Antibody mutations against an Escherichia coli AraC family transcriptional regulator

The binder, an antibody Fv, covers a largely helical surface of an AraC family transcriptional regulator from Escherichia coli, where lysines and a glutamate lie among leucine, valine and tyrosine side chains. Every structure and outcome here is computed, and none has been checked by experiment.

Target sequence, possibly a single domain: MFMSDSCLRKQLSKENLTFKKIMLDIKMKHASLFLRTTDKNIDEISCLVGFNSTSYFIKVFKEYYNTTPKKYNGIYSITQSTLP

Starting antibody: VH: EVQLEQSGAELMKPGASVKISCKATGYTLRDYPMEWIKQRPGHSLEWIGEIDPRFDEIYYNEKVKGKVTFTADASSNTAYMQLSSLTSEDSAVYYCARMTFFDDYWGQGTTLTVSS VL: DIELTQSPATLSVTPGDSVSLSCRASQSVDEALHWYQQKSHESPRLLIKYAFMLMSGIPSRFSGSGSGTDFTLSINSVETEDFGVYFCQQSLHNPYTFGGGTKLDIK

The predicted pose of the binder on its target:
Amino acid sequence: MFMSDSCLRKQLSKENLTFKKIMLDIKMKHASLFLRTTDKNIDEISCLVGFNSTSYFIKVFKEYYNTTPKKYNGIYSITQSTLP
Amino acid sequence: EVQLEQSGAELMKPGASVKISCKATGYTLRDYPMEWIKQRPGHSLEWIGEIDPRFDEIYYNEKVKGKVTFTADASSNTAYMQLSSLTSEDSAVYYCARMTFFDDYWGQGTTLTVSS
Amino acid sequence: DIELTQSPATLSVTPGDSVSLSCRASQSVDEALHWYQQKSHESPRLLIKYAFMLMSGIPSRFSGSGSGTDFTLSINSVETEDFGVYFCQQSLHNPYTFGGGTKLDIK
Repeated sequence: MFMSDSCLRKQLSKENLTFKKIMLDIKMKHASLFLRTTDKNIDEISCLVGFNSTSYFIKVFKEYYNTTPKKYNGIYSITQSTLP
Repeated sequence: EVQLEQSGAELMKPGASVKISCKATGYTLRDYPMEWIKQRPGHSLEWIGEIDPRFDEIYYNEKVKGKVTFTADASSNTAYMQLSSLTSEDSAVYYCARMTFFDDYWGQGTTLTVSS
Repeated sequence: DIELTQSPATLSVTPGDSVSLSCRASQSVDEALHWYQQKSHESPRLLIKYAFMLMSGIPSRFSGSGSGTDFTLSINSVETEDFGVYFCQQSLHNPYTFGGGTKLDIK
């Protein structure tokens, strides 16, 4: 069975948009992991997770997690200090 | 369900001040930033600024600095925007909005008319 | 300020047509470009966030693409409820700015 060119292009475009959303989720989860488990600064983390600029990274992170990377790390660092 | 309910329409004279309220239900106001947006009739939307009660941060569009003041009251779960020294250019519909990564919630808009 | 230029200013179509709306930024906004729909006498509604992310409850006939300075909102098979004004907005550079809008009218 053959799809038309138009139908095939729509299907590929839809899959690409889903892929971009999944990649964004992965980037944000990796950023959280770096903040919780390392002493890397925000500039290093934004680069490692693949953002063009730190300001763009901070904007997306803040919207995704509803807090800034700096404040997220501070909250988690307080929690970590209570572990044996 | 998250809802933002704004205060009613205002008819004001030039030089006066007005305070527009935005009452949040369905979530705690202090947990999210709030955007304020202006729309003059027949014009596009204009970003006024953002108040972030989580961290006591306020960001204004530079063009409205000195005209606008944002506040928030945790006990009433209500955000406020005050406009001072009103002119006819302040006549517009004003919106409060909470925009998260996944959802947006808007007030119904408050129409401000400034006429002599 | 980042200027967003939307084209065309008005687009007249018949339901069932497919359309593309353009938004061009005066400098790169990366993917921090969002699309809103506003119907007469209503609050705006976010359709697409970060160039391509379809918001919850928005029909799949809407899609977004672009990065940097050139962005497109596409509507596959326009329905009567889609008529209204569409705005793009950038949120990378302070102040955040909106385009002038594209009015989608019935032909």

Numbering is sequential along each chain. Residues marked heavy or light belong to the antibody. Each candidate is built from and compared with the reference, the best design so far.

1. What happens when light Tyr50 in CDR-L2 becomes asparagine? Prediction: Tyr50Asn is far superior by the score and becomes the reference. The tyrosine lies against target Tyr56, Val60 and Glu63 and hydrogen-bonds to Glu63; asparagine keeps the bond with much less bulk. Heavy Phe101 now reaches target Val60 and forms a backbone hydrogen bond with Glu63, while heavy Arg54 shifts from target Asn66 to Ile75. The smaller residue may let CDR-H3 settle closer.

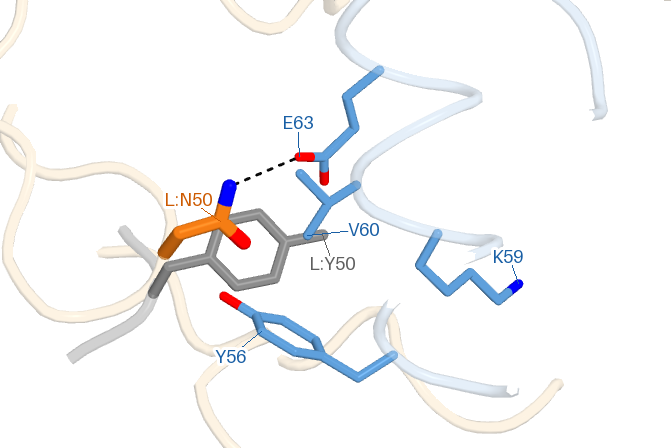
Light Tyr50Asn beside target Tyr56, Lys59, Val60 and Glu63, with the old side chain gray, the new one orange and target residues blue. Dashes in these pictures mark polar contacts in a single prediction; the description keeps to bonds found in a majority of the models.

2. How does heavy Met99Phe in CDR-H3 fare? Prediction: The mutation is computed to be strongly unfavorable and is dropped. Methionine has no consistent contact with the target, and phenylalanine only grazes target Asn66. The contacts do not explain the loss, though a rigid ring might disturb the loop's own packing.

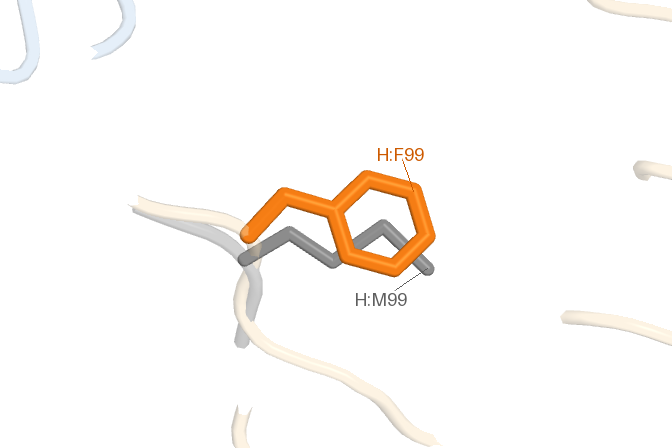
Heavy Met99Phe, with no target residue near enough to be drawn.

3. What follows from light Leu92Tyr in CDR-L3? Prediction: This candidate is expected to be a much weaker binder, so leucine stays. Leucine rests against target Ser55 and Tyr56, whereas with tyrosine the antibody has no reliable modelled placement. The longer, stiffer ring may not fit there.

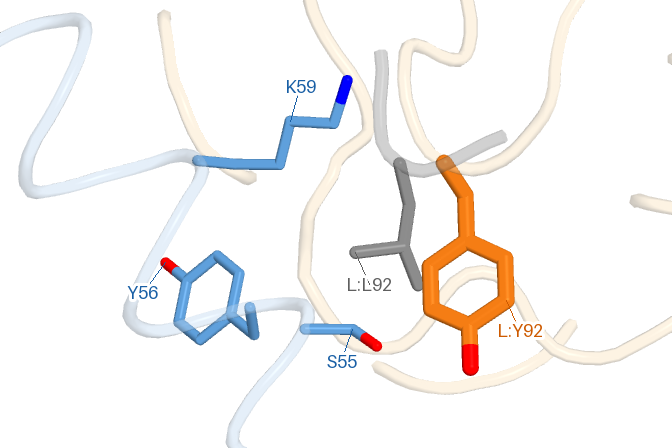
Light Leu92Tyr, overlaid on the reference pose, with target Ser55, Tyr56 and Lys59.

4. What does heavy Pro33Val do in CDR-H1? Prediction: It gives a poorer predicted binder and is not kept. Proline sits against target Asn66, while valine only brushes Asn66 and Lys62. The two are similar in size, so proline's shape or its restraint of the backbone probably matters.

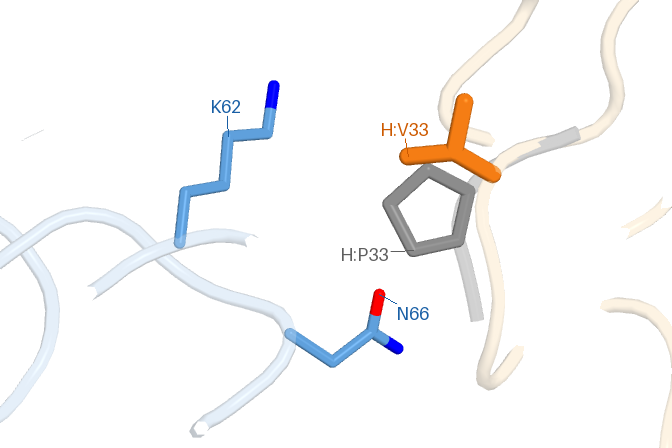
Heavy Pro33Val near target Lys62 and Asn66.

5. What is the effect of light Met53Asp in CDR-L2? Prediction: The mutation is predicted to destabilize the complex severely, and the reference stands. Methionine lies against target Lys21; with aspartate, no dependable pose emerges. An acid beside a lysine looks attractive, but lysine also has a long hydrocarbon stem, which a flexible, nonpolar neighbor may suit better.

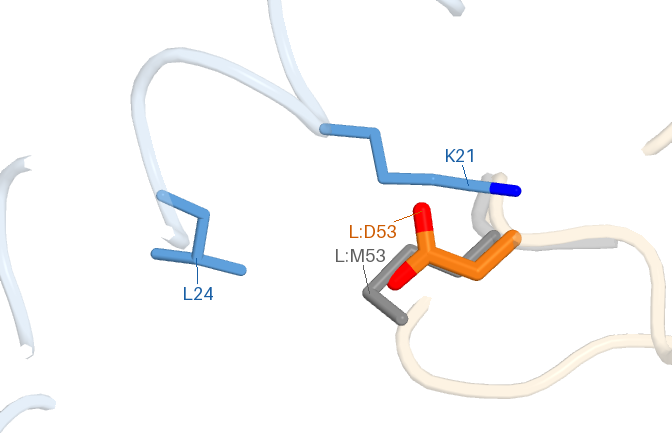
Light Met53Asp, overlaid on the reference pose, with target Lys21 and Leu24.

6. How does heavy Phe101Tyr in CDR-H3 compare? Prediction: It is expected to be a stronger binder and is carried forward. The ring retains its contacts with target Leu24, Val60, Glu63 and Tyr64, along with the backbone hydrogen bond to Glu63. Tyrosine also reaches target Asp25 and hydrogen-bonds to it. The added hydroxyl thus appears to find a polar partner at the edge of a mostly nonpolar patch.

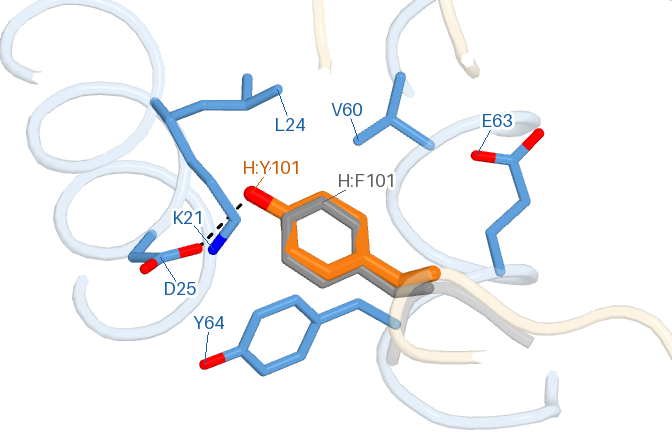
Heavy Phe101Tyr among target Lys21, Leu24, Asp25, Val60, Glu63 and Tyr64.

7. What comes of combining light Lys49Tyr in the framework with light Phe52His in CDR-L2? Prediction: The pair is far inferior by the score, and neither mutation is kept. In the reference, the lysine forms a salt bridge with target Glu63, and the phenylalanine covers target Leu17, Lys20, Lys21 and Leu24. The candidate cannot be placed with confidence. Losing the charge, making the ring smaller and more polar, or both could be responsible.

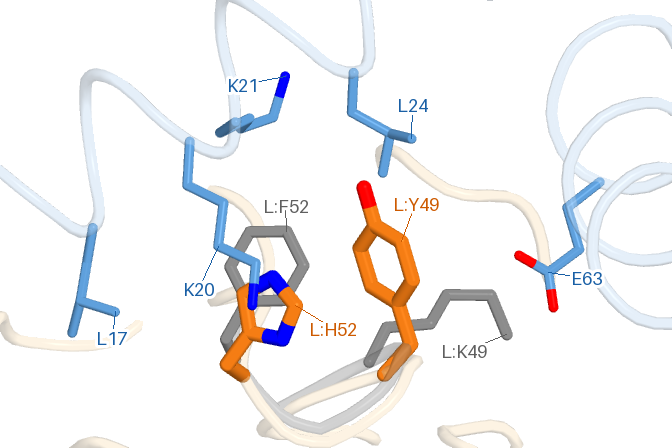
Light Lys49Tyr and Phe52His, overlaid on the reference pose, with target Leu17, Lys20, Lys21, Leu24 and Glu63.

8. What if heavy Asp52Glu and Glu57Asp are made together in CDR-H2? Prediction: The combination is computed to be favorable and becomes the reference. Heavy Asp52 scarcely reaches target Lys62, but the longer glutamate lies against it and forms salt bridges with both Lys62 and Lys71. The shortened heavy Asp57 keeps its bridge to Lys71, and heavy Tyr59 gains a hydrogen bond to that lysine. The acids seem better spaced for these positive charges, although neither mutation can be credited alone.

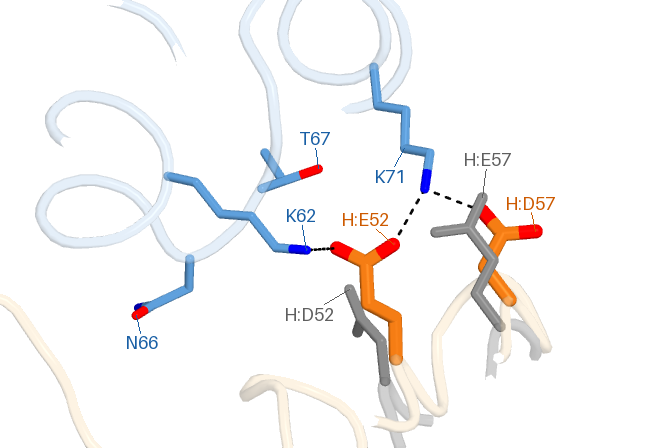
Heavy Asp52Glu and Glu57Asp with target Lys62, Asn66, Thr67 and Lys71.

9. What results from heavy Glu52Lys in the same loop? Prediction: This is a much poorer predicted binder, and glutamate remains. The acid that bridges target Lys62 and Lys71 gives way to a positive charge, and the complex has no trustworthy pose. Repulsion among the lysines is the likely cause.

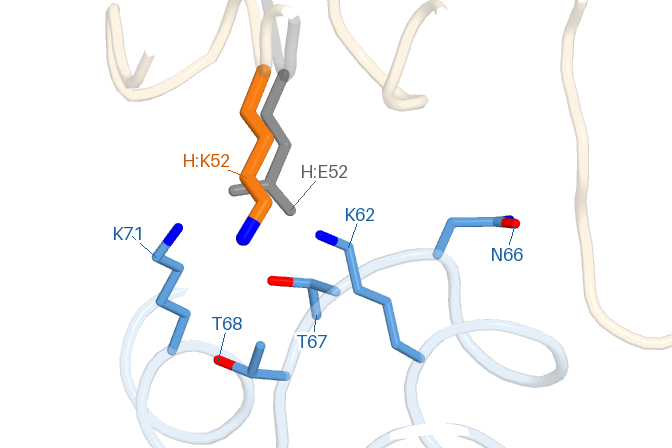
Heavy Glu52Lys, overlaid on the reference pose, with target Lys62, Asn66, Thr67, Thr68 and Lys71.

10. Where does light Glu31Ile in CDR-L1 lead? Prediction: The mutation is computed to be highly unfavorable and is discarded. Both residues contact target Tyr56, but only glutamate forms a salt bridge with target Lys20. Light Asp30 also loses its hydrogen bond to target Ser53, and heavy Glu52 and Tyr101 lose packing against target Lys62 and Lys21, respectively. The charge may help hold the wider interface in register.

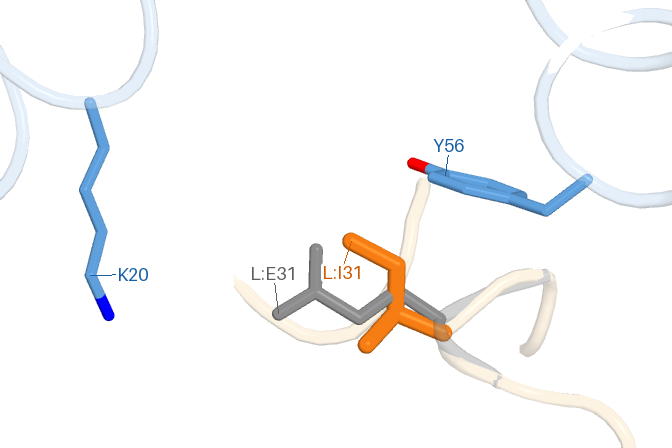
Light Glu31Ile beside target Lys20 and Tyr56.

11. How does light Phe52Leu fare in CDR-L2? Prediction: The candidate is inferior by the score, so phenylalanine stays. The ring spans target Leu17, Lys20, Lys21 and Leu24, whereas leucine reaches only Lys20. The salt bridge from light Glu31 to target Lys20 also disappears, as does the contact of heavy Tyr101 with target Val60. Nonpolar character alone seems insufficient without the ring's breadth.

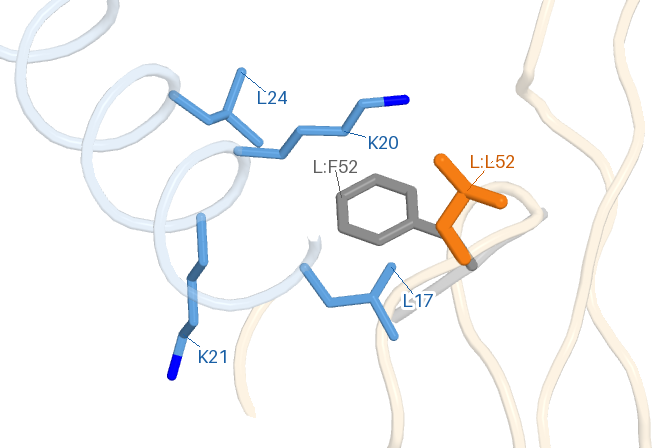
Light Phe52Leu with target Leu17, Lys20, Lys21 and Leu24.

12. What does heavy Thr100Asn do in CDR-H3? Prediction: The score is essentially unchanged, and the reference is retained. Threonine only skims target Glu63 and Asn66, while asparagine rests on Glu63 and hydrogen-bonds to Asn66. The added contacts bring no evident gain, perhaps because the new bond merely replaces one to water.

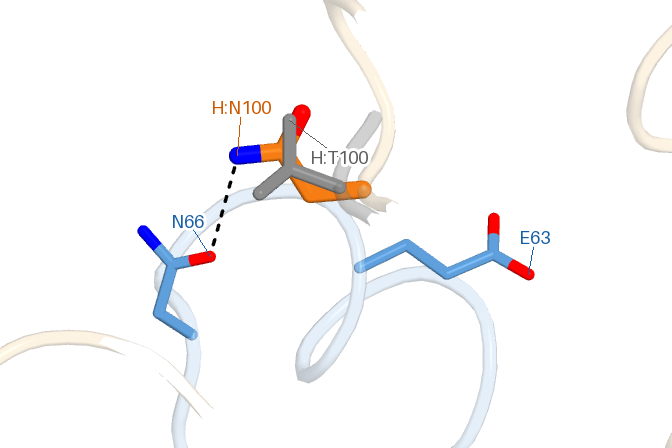
Heavy Thr100Asn near target Glu63 and Asn66.

13. What is the effect of heavy Tyr101Pro in CDR-H3? Prediction: It is predicted to destabilize the complex greatly and is set aside. In the reference, tyrosine touches target Lys21, Leu24, Asp25, Val60, Glu63 and Tyr64, with hydrogen bonds to Asp25 and the Glu63 backbone. With proline, no convincing pose is found. Proline lacks the aromatic ring, the hydroxyl and a backbone NH, and it may also reshape the loop.

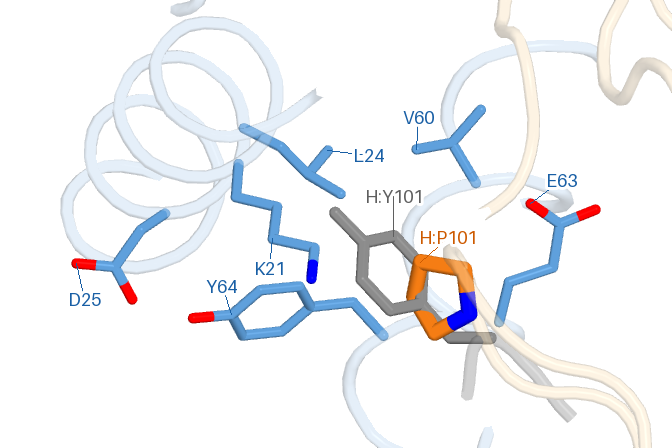
Heavy Tyr101Pro, overlaid on the reference pose, with target Lys21, Leu24, Asp25, Val60, Glu63 and Tyr64.

14. How does light Leu92Gln in CDR-L3 compare? Prediction: Expected binding is about the same, and leucine is kept. Glutamine preserves the contact with target Tyr56 and trades packing on Ser55 for a hydrogen bond to it. The backbone of light Ser91 gains a bond to target Lys59, but light Lys49 loses its salt bridge to target Glu63, and light Asn50 and heavy Glu52 lose some packing. These changes may cancel. Given the tyrosine result, shape seems to matter more here than polarity.

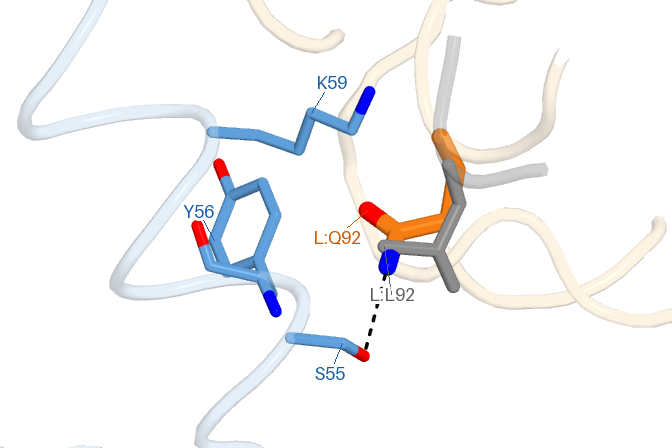
Light Leu92Gln with target Ser55, Tyr56 and Lys59.

15. What happens with light Asn50Trp in CDR-L2? Prediction: The candidate is expected to be a weaker binder and is not adopted. Asparagine now touches target Tyr56 as well as hydrogen-bonding to Glu63. Tryptophan spreads over target Tyr56, Lys59, Val60 and Glu63 but lacks that bond. Heavy Tyr101 loses contact with target Lys21 and Leu24, and heavy Glu52 no longer packs against target Lys62. Like the original tyrosine, a large ring here may keep CDR-H3 from seating well.

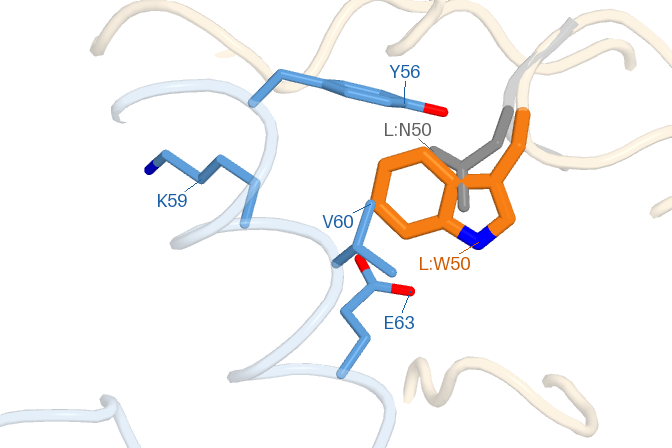
Light Asn50Trp with target Tyr56, Lys59, Val60 and Glu63.

The best design overall is candidate 8, which carries light Tyr50Asn and heavy Phe101Tyr, Asp52Glu and Glu57Asp. It is a far better predicted binder than the start, and its interface is modelled with confidence.

Final antibody: VH: EVQLEQSGAELMKPGASVKISCKATGYTLRDYPMEWIKQRPGHSLEWIGEIEPRFDDIYYNEKVKGKVTFTADASSNTAYMQLSSLTSEDSAVYYCARMTYFDDYWGQGTTLTVSS VL: DIELTQSPATLSVTPGDSVSLSCRASQSVDEALHWYQQKSHESPRLLIKNAFMLMSGIPSRFSGSGSGTDFTLSINSVETEDFGVYFCQQSLHNPYTFGGGTKLDIK

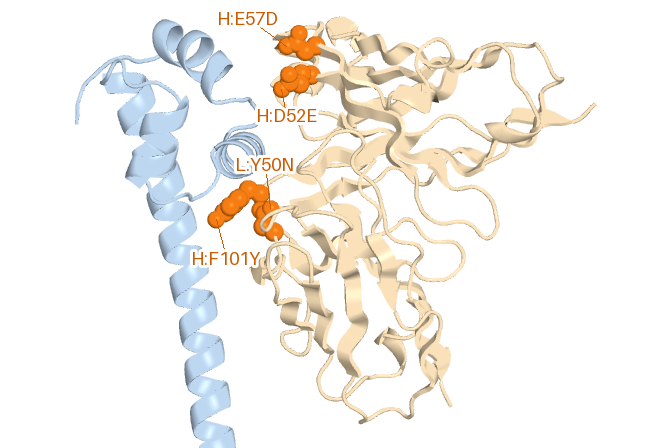
The whole final complex, with the target pale blue, the binder pale orange and side chains that differ from the start as orange spheres.

The predictions favor aromatic cover for this target's nonpolar patches. Tyrosine at heavy 101 lies over target Leu24, Val60 and Tyr64 while bonding to Asp25, and phenylalanine at light 52 spans target Leu17, Lys20, Lys21 and Leu24. A small polar residue at light 50 bonds to target Glu63 and appears to leave room for CDR-H3.

They also favor matched charges: glutamate at heavy 52 with aspartate at heavy 57 for target Lys62 and Lys71, and glutamate at light 31 for target Lys20. Light Lys49 pairs with target Glu63, though it is never changed alone. Heavy Pro33, heavy Met99 and light Met53 are best retained, while light 92 accepts leucine or glutamine and heavy 100 accepts threonine or asparagine.

The predictions argue against large rings at light 50, light 92 and heavy 99, a positive charge at heavy 52, proline at heavy 101 and aspartate at light 53.